Designing a nanobody against a DUF2089 domain-containing protein

The target, a DUF2089 domain-containing protein from Planctomycetota: MAEKREPVTTCPVCGGSLTVRALSCEACESELRGRFTFPRLARLPRELQDVVEVFLRCRGNIKEVERELGISYPTVSKKLDAINLLLLSMGSKDAAKVQILRQLEAGELTVSEAVQMLRRSFTEGR

The starting nanobody, numbered sequentially along its chain: EVQLVESGGGVVQPGGSLRLSCVASRIDLEFFITAWYRQTPGNQRDWLATIGPYDSTYYADSVKGRFTVSRDNAKNTVYLQMNSLRPEDTALYYCRDQNLGYWGQGTLVTVSS

Computed backbone of the complex, before any changes:
């Protein structure tokens, strides 16, 4: 029998966002039915969620993150870029976001450059 | 240049095997969800298999037991091992990143005697 597992949050067939239709309480066995979404951080793969937690514990001190994870600065930087790329690419996509992601696909931008451009688009949209 | 590049296609006899590769150049596939699809002329692309975080794998019923998806993080490569190939497996095979929606250009597999 399978143990309790963390849910998939992205459809393996089409890449779309999954929703939750029912939740149950282990204490009283009540069921809540609806259309629920996963928070953005929960849609990161677990390895990257762990990096976010370490980053916060270290209060952004990269040397401490390196030490705690046992990895190099370039590797920390790559993981942070992946986190930001995934988070900033979630949600509705306006024309600027679509253009930036197409430039990344075409090899016109590095991941780091795409993240910086996406971050500006996000803050300007406030 | 294409973010995802498929290779390993070719001509094989029925019952044979091939291993396809999907190499990414800009993103680390370790953290992304990669899927394989195939397409015959005049038809939509059919989903075949997906590999996600922690090597979780998912397969379409039509290929379950014959195809295996796997990943080599050191090479930034996802593989599709295809065994017991049939003439109806003849198609253009694509890999896709499910998070960003990026497609490769495809690699042709022909199964014929």
């Amino acid at each position: 029998m399978a143990e309790k597992r963390e849910p998939v949050t992205t459809c393996p067939v089409c890449g779309g966002s999954l929703t939750v239709r029912a939740l149950s309480c282990e204490a009283c066995e009540s069921e809540l039915r609806g259309r629920f979404t996963f928070p953005r951080l929960a849609r990161l793969p677990r390895e990257l969620q762990d990096v976010v937690e370490v980053f916060l514990r270290c209060r952004g001190n990269i040397k401490e993150v390196e030490r705690e994870l046992g990895i190099s600065y370039p590797t920390v930087s790559k993981k942070l870029d992946a986190i930001n790329l995934l988070l900033l690419s979630m949600g509705s996509k306006d024309a600027a976001k679509v253009q930036i992601l197409r430039q990344l696909e075409a090899g016109e931008l590095t991941v780091s450059e795409a993240v910086q451009m996406l971050r500006r688009s996000f803050t300007e949209g406030r | 240049e294409v973010q995802l590049v498929e290779s390993g296609g070719g001509v094989v006899q029925p019952g044979g095997s091939l291993r396809l590769s999907c190499v990414a150049s800009r993103i680390d596939l370790e953290f992304f969800i990669t899927a394989w699809y195939r397409q015959t002329p005049g038809n939509q692309r059919d989903w075949l298999a997906t590999i996600g975080p922690y090597d979780s794998t998912y397969y379409a019923d039509s290929v379950k037991g014959r195809f295996t998806v796997s990943r080599d993080n050191a090479k930034n490569t996802v593989y599709l091992q295809m065994n017991s190939l049939r003439p109806e497996d003849t198609a253009l095979y694509y890999c896709r990143d499910q998070n960003l929606g990026y497609w490769g250009q495809g690699t042709l597999v022909t199964v014929s005697s």

All structures and binding outcomes here are computed, not measured.

Does Leu100Lys + Tyr102Phe, in the nanobody's CDR3, compromise recognition of the target?

Result: Yes, predicted recognition is severely compromised. In the starting design, which remains the parent, Leu100 rests against target Leu85 and Tyr102 hydrogen-bonds to the target's Leu101 backbone. The variant has no reliable bound structure, perhaps because charged lysine suits that hydrophobic neighbour poorly.

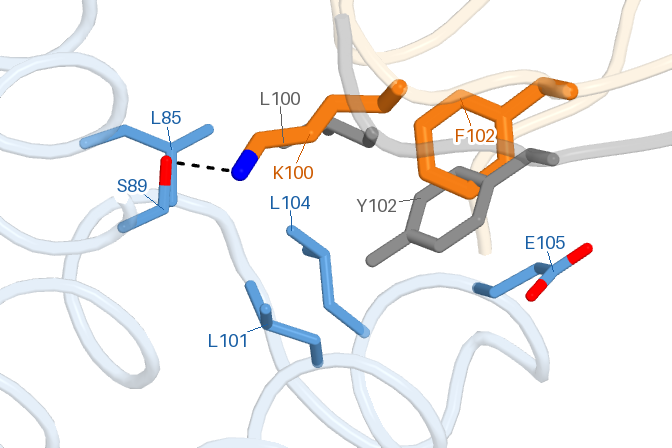
Leu100Lys + Tyr102Phe, with old side chains gray, new ones orange, and target residues including Leu85, Leu101 and Leu104 blue. The close-ups each come from a single predicted structure, whose polar contacts are dashed; some don't hold up in repeat predictions, and the text doesn't count them.

Rate Ile33Met + Pro53Tyr: helps, hurts, or neutral?

Result: Helps, in the prediction, and this becomes the parent. In CDR1, Met33 keeps isoleucine's contact with target Thr10 and also reaches Pro12. In CDR2, Tyr53 replaces proline against target Pro45. Larger side chains may fit more fully, but neither can be credited alone.

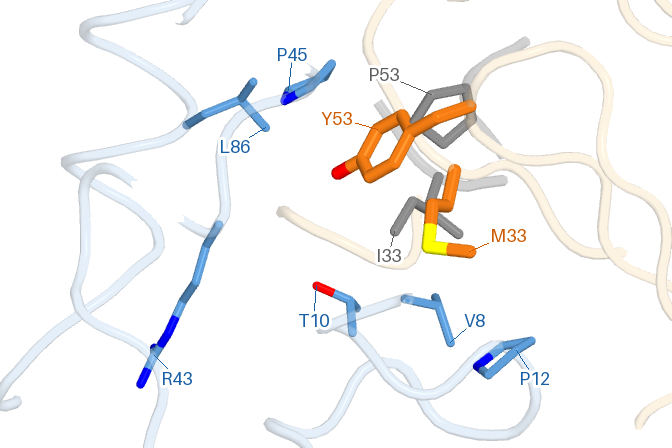
Ile33Met + Pro53Tyr beside target Thr10, Pro12 and Pro45.

Suppose we drop Phe32Ala + Thr50Lys from the panel. Would we miss a better binder?

Result: No, predicted binding declines sharply, with no dependable placement. The parent's Phe32 covers target Leu85 and Leu86, while its Thr50 hydrogen-bonds to the backbone of Pro12 in a target loop. Alanine probably sacrifices hydrophobic packing, and lysine may crowd the loop.

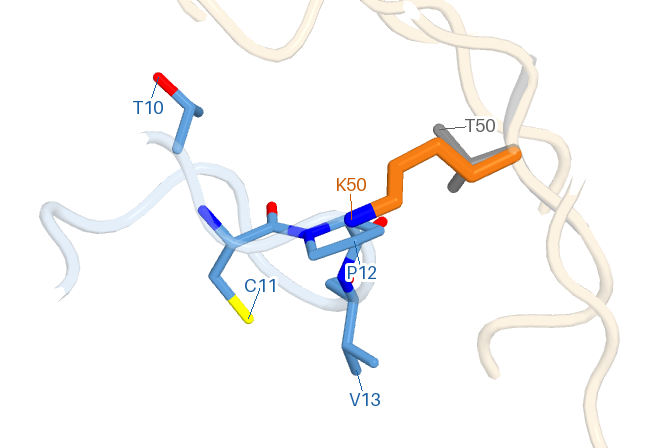
Thr50Lys overlaid on the parent's pose, near target Pro12 and Val13.

Does Arg96His + Leu100Pro compromise recognition?

Result: Yes, modelled recognition suffers greatly, and the binding position becomes uncertain. In the parent's CDR3, Arg96 hydrogen-bonds to the target's Cys14 backbone and Leu100 meets target Leu85. Histidine may fall short, while proline could distort CDR3.

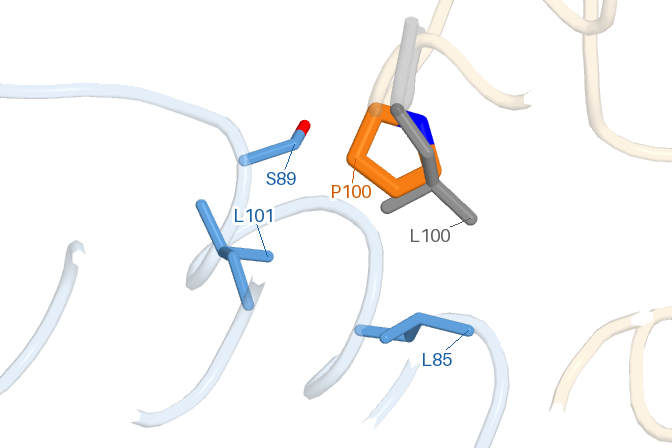
Leu100Pro overlaid on the parent's pose, near target Leu85 and Ser89.

Does Tyr53Asn + Tyr58Leu help, hurt, or make no difference?

Result: It hurts predicted binding badly. These CDR2 positions still touch target Pro45 and Pro12, respectively, but binder Asn99 loses target Leu86 and binder Tyr54 shifts its contacts. Aromatic rings stack well on proline, so the replacements may fit less snugly.

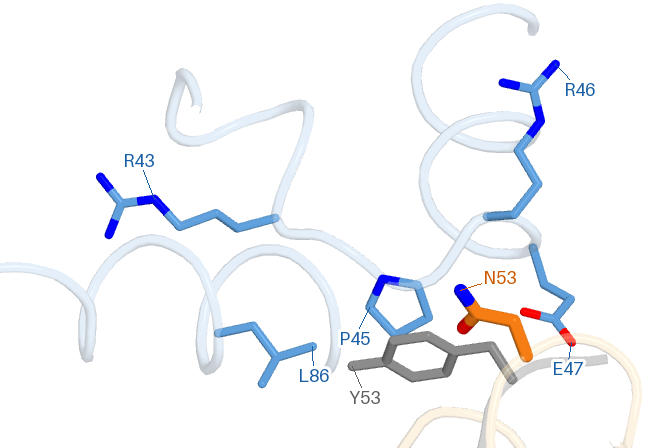
Tyr53Asn beside target Pro45, Arg46 and Glu47.

Would skipping Thr50Asp + Arg96Glu cost us a better binder?

Result: No, expected binding falls steeply, and no convincing complex emerges. Both parent residues hydrogen-bond to the target loop's backbone, at Pro12 and Cys14. Carboxylates cannot donate hydrogen bonds to backbone carbonyls, a plausible reason for the loss.

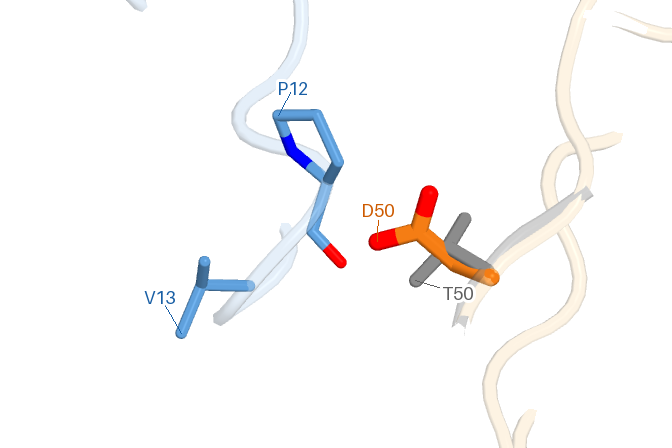
Thr50Asp overlaid on the parent's pose, near target Pro12 and Val13.

Is recognition compromised by Phe32Gly + Tyr58Leu?

Result: Yes, heavily, according to the prediction, which cannot settle on a placement. The parent sets Phe32 against target Leu85 and Leu86, and Tyr58 against target Pro12. Removing both rings probably weakens packing on helix and loop together.

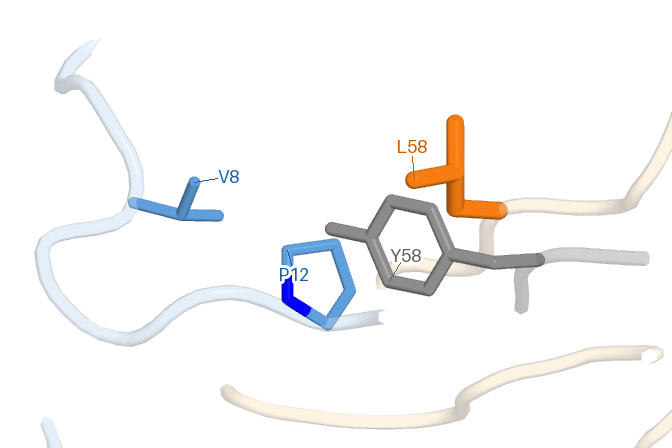
Tyr58Leu beside target Val8 and Pro12.

Rate Tyr53Asp + Leu100Thr: helpful, harmful, or neutral?

Result: Very harmful to computed binding. Asp53 gives up tyrosine's steady contact with target Pro45, and Thr100 only grazes target Leu86, whereas leucine lay against Leu85. Nearby hydrogen bonds also disappear. Small polar side chains seem poorly suited to these nonpolar patches.

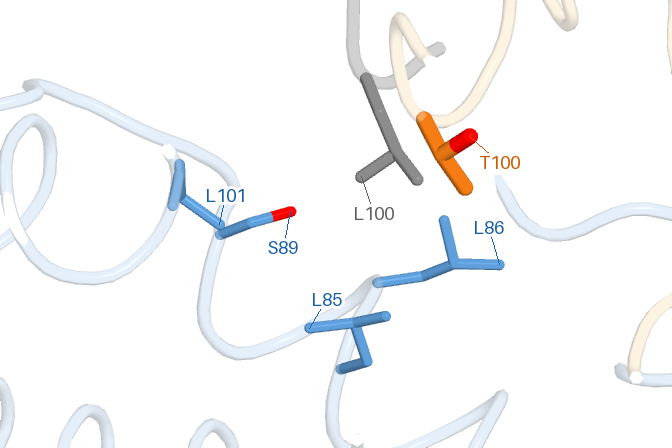
Leu100Thr beside target Leu85 and Leu86.

If we leave out Glu30Gln + Tyr102Phe, do we miss a better binder?

Result: Yes, it is predicted to bind better and becomes the parent. Gln30 removes a negative charge near target Glu47, probably easing repulsion. Phe102 loses tyrosine's hydrogen bond but nestles against target Leu101, Leu104 and Glu105, and the binder's framework Gln3 gains hydrogen bonds to the backbone of the latter two. Either mutation could be responsible, though this tolerance of Phe102 points to Lys100 as the first round's problem.

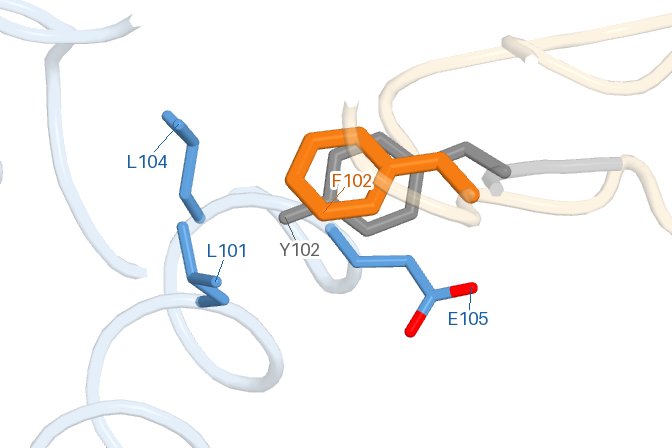
Tyr102Phe beside target Leu101, Leu104 and Glu105.

Does Ala35Glu + Tyr53Thr impair recognition?

Result: Yes, predicted recognition is far poorer, with no trustworthy bound arrangement. The parent's Ala35 just reaches target Pro12, so glutamate may force charge into a tight space. Threonine also removes the ring lying on target Pro45.

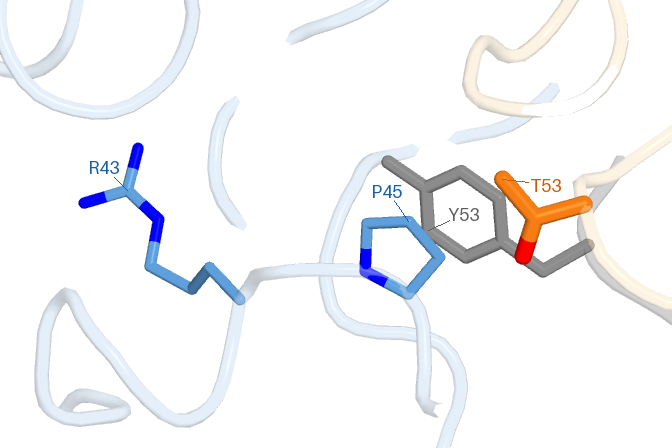
Tyr53Thr overlaid on the parent's pose, near target Arg43 and Pro45.

How would you rate Asp28Gln + Tyr54Glu: helps, hurts, or neutral?

Result: About neutral, as modelled, so the parent stays. Gln28 still touches target Lys78 but loses aspartate's salt bridge. Glu54 loses tyrosine's hydrogen bonds to target Glu6 and the Arg46 backbone. These bonds may contribute little overall, perhaps because water competes for them.

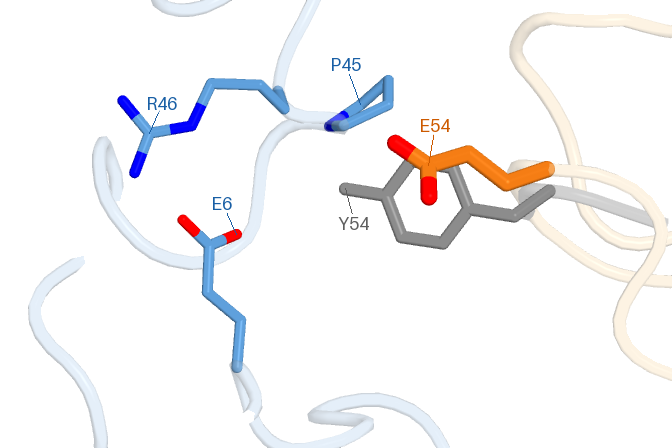
Tyr54Glu beside target Glu6 and Arg46.

Would dropping Tyr54Trp + Gln98Asn mean missing a better binder?

Result: No, predicted binding declines. Trp54 stays against target Arg46 without tyrosine's hydrogen bonds. In CDR3, Gln98 bonds to the target backbone at Pro12 and Val13, whereas Asn98 keeps only the Pro12 bond, plausibly because it is shorter.

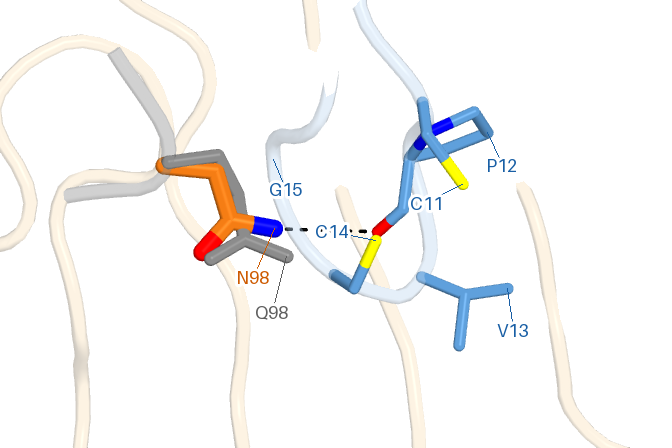
Gln98Asn beside target Pro12, Val13 and Gly15.

Does Gln30Tyr + Arg96Phe compromise recognition?

Result: Yes, computed recognition weakens. Binder position 30 only brushes target Glu47 either way. Phe96 cannot supply arginine's hydrogen bond to the target's Cys14 backbone, making it the likelier cause, although binder Gln3 loses its contacts too.

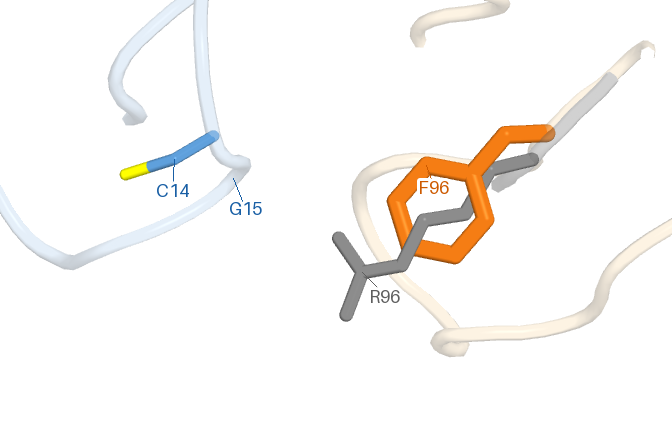
Arg96Phe beside target Cys14 and Gly15.

Is Phe32Tyr + Ala35Tyr helpful, harmful, or neutral?

Result: Severely harmful in the prediction, which finds no reliable placement. Tyr32 adds a polar hydroxyl to a ring that lay against target Leu86. Tyr35 may be too bulky for alanine's space beside target Pro12.

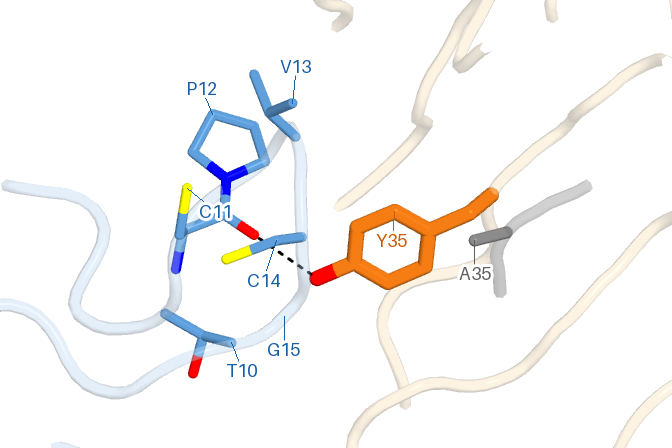
Ala35Tyr overlaid on the parent's pose, near target Pro12, Val13 and Cys14.

Suppose we set aside Met33Ile + Phe102Tyr. Do we lose a better binder?

Result: No, expected binding drops with these two reversions. Ile33 retains target Thr10 but loses methionine's contacts with Val8 and Pro12. Tyr102 regains its bond to target Leu101, yet binder Gln3 lets go of target Leu104 and Glu105, possibly an unfavorable trade.

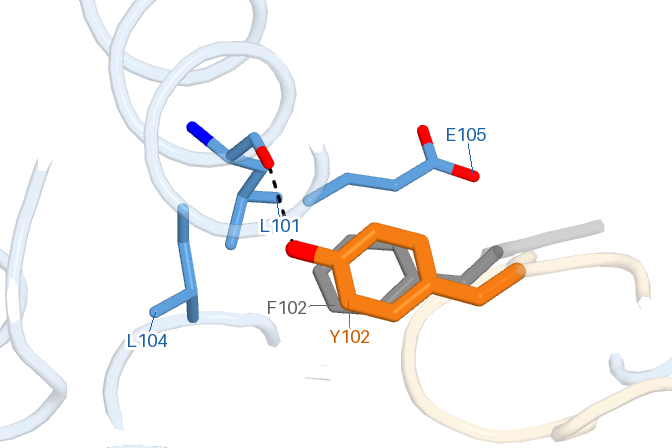
Phe102Tyr beside target Leu101, Leu104 and Glu105.

Does recognition suffer with Met33Ile + Tyr54Gln?

Result: No, predicted recognition improves, and this becomes the parent. Ile33 again loses target Val8 and Pro12, while Gln54 sheds tyrosine's hydrogen bonds and merely skims target Arg46. The contacts do not explain the gain. Since both rounds include Ile33, however, Tyr102 is the likelier cause of the previous decline.

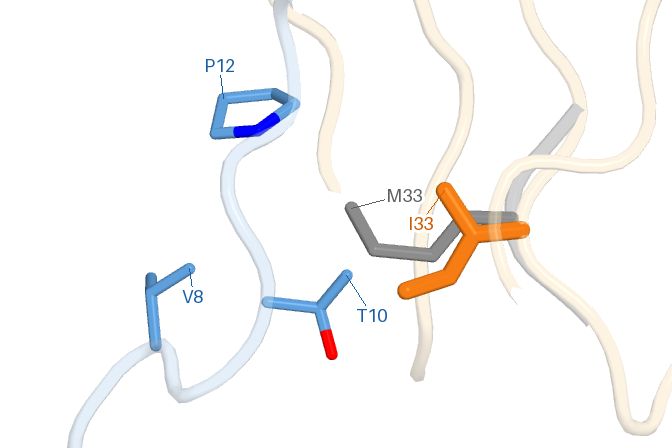
Met33Ile beside target Val8, Thr10 and Pro12.

Rate Phe31Tyr + Tyr58Val: helps, hurts, or neutral?

Result: Hurts predicted binding. In CDR1, Tyr31 preserves phenylalanine's contacts with target Glu47, Leu48 and Lys79 and adds a hydrogen bond to that lysine. Val58 still meets target Pro12, but losing the ring there may outweigh the new bond.

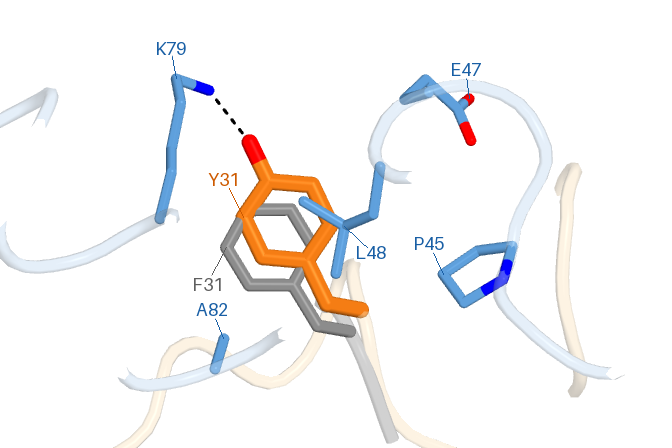
Phe31Tyr beside target Glu47, Leu48 and Lys79.

The best design overall carries Glu30Gln + Pro53Tyr + Tyr54Gln + Tyr102Phe and is predicted to bind far better than the start, with a confidently modelled interface.

Its sequence: EVQLVESGGGVVQPGGSLRLSCVASRIDLQFFITAWYRQTPGNQRDWLATIGYQDSTYYADSVKGRFTVSRDNAKNTVYLQMNSLRPEDTALYYCRDQNLGFWGQGTLVTVSS

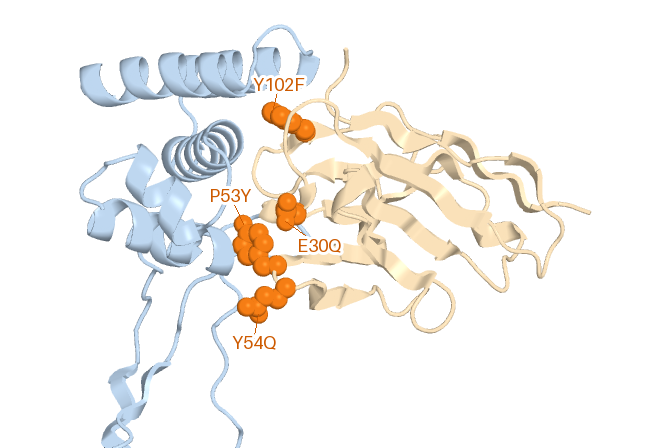
The final complex, with the target pale blue, the binder pale orange, and side chains that differ from the start as orange spheres.

So what does this target want? Because mutations come in pairs, each preference is an inference. Along the target helices, the predictions favor hydrophobic binder side chains: Phe32 and Leu100 against target Leu85 and Leu86, Phe102 against target Leu101 and Leu104, and Phe31 retained beside target Leu48. They also favor aromatic rings on the target's prolines, with binder Tyr53 on Pro45 and Tyr58 on Pro12.

At the target loop from Pro12 to Cys14, they favor hydrogen-bond donors that reach its backbone: binder Thr50, Arg96 and Gln98, alongside the unvaried framework residues Tyr37 and Trp47. Binder position 35 appears best kept small, and neutral glutamine suits positions 30 and 54.

The predictions argue against acid near target Glu47, added bulk or acid against the loop, and small or charged replacements at the hydrophobic contacts. An extra hydrogen bond is no guarantee of better predicted binding.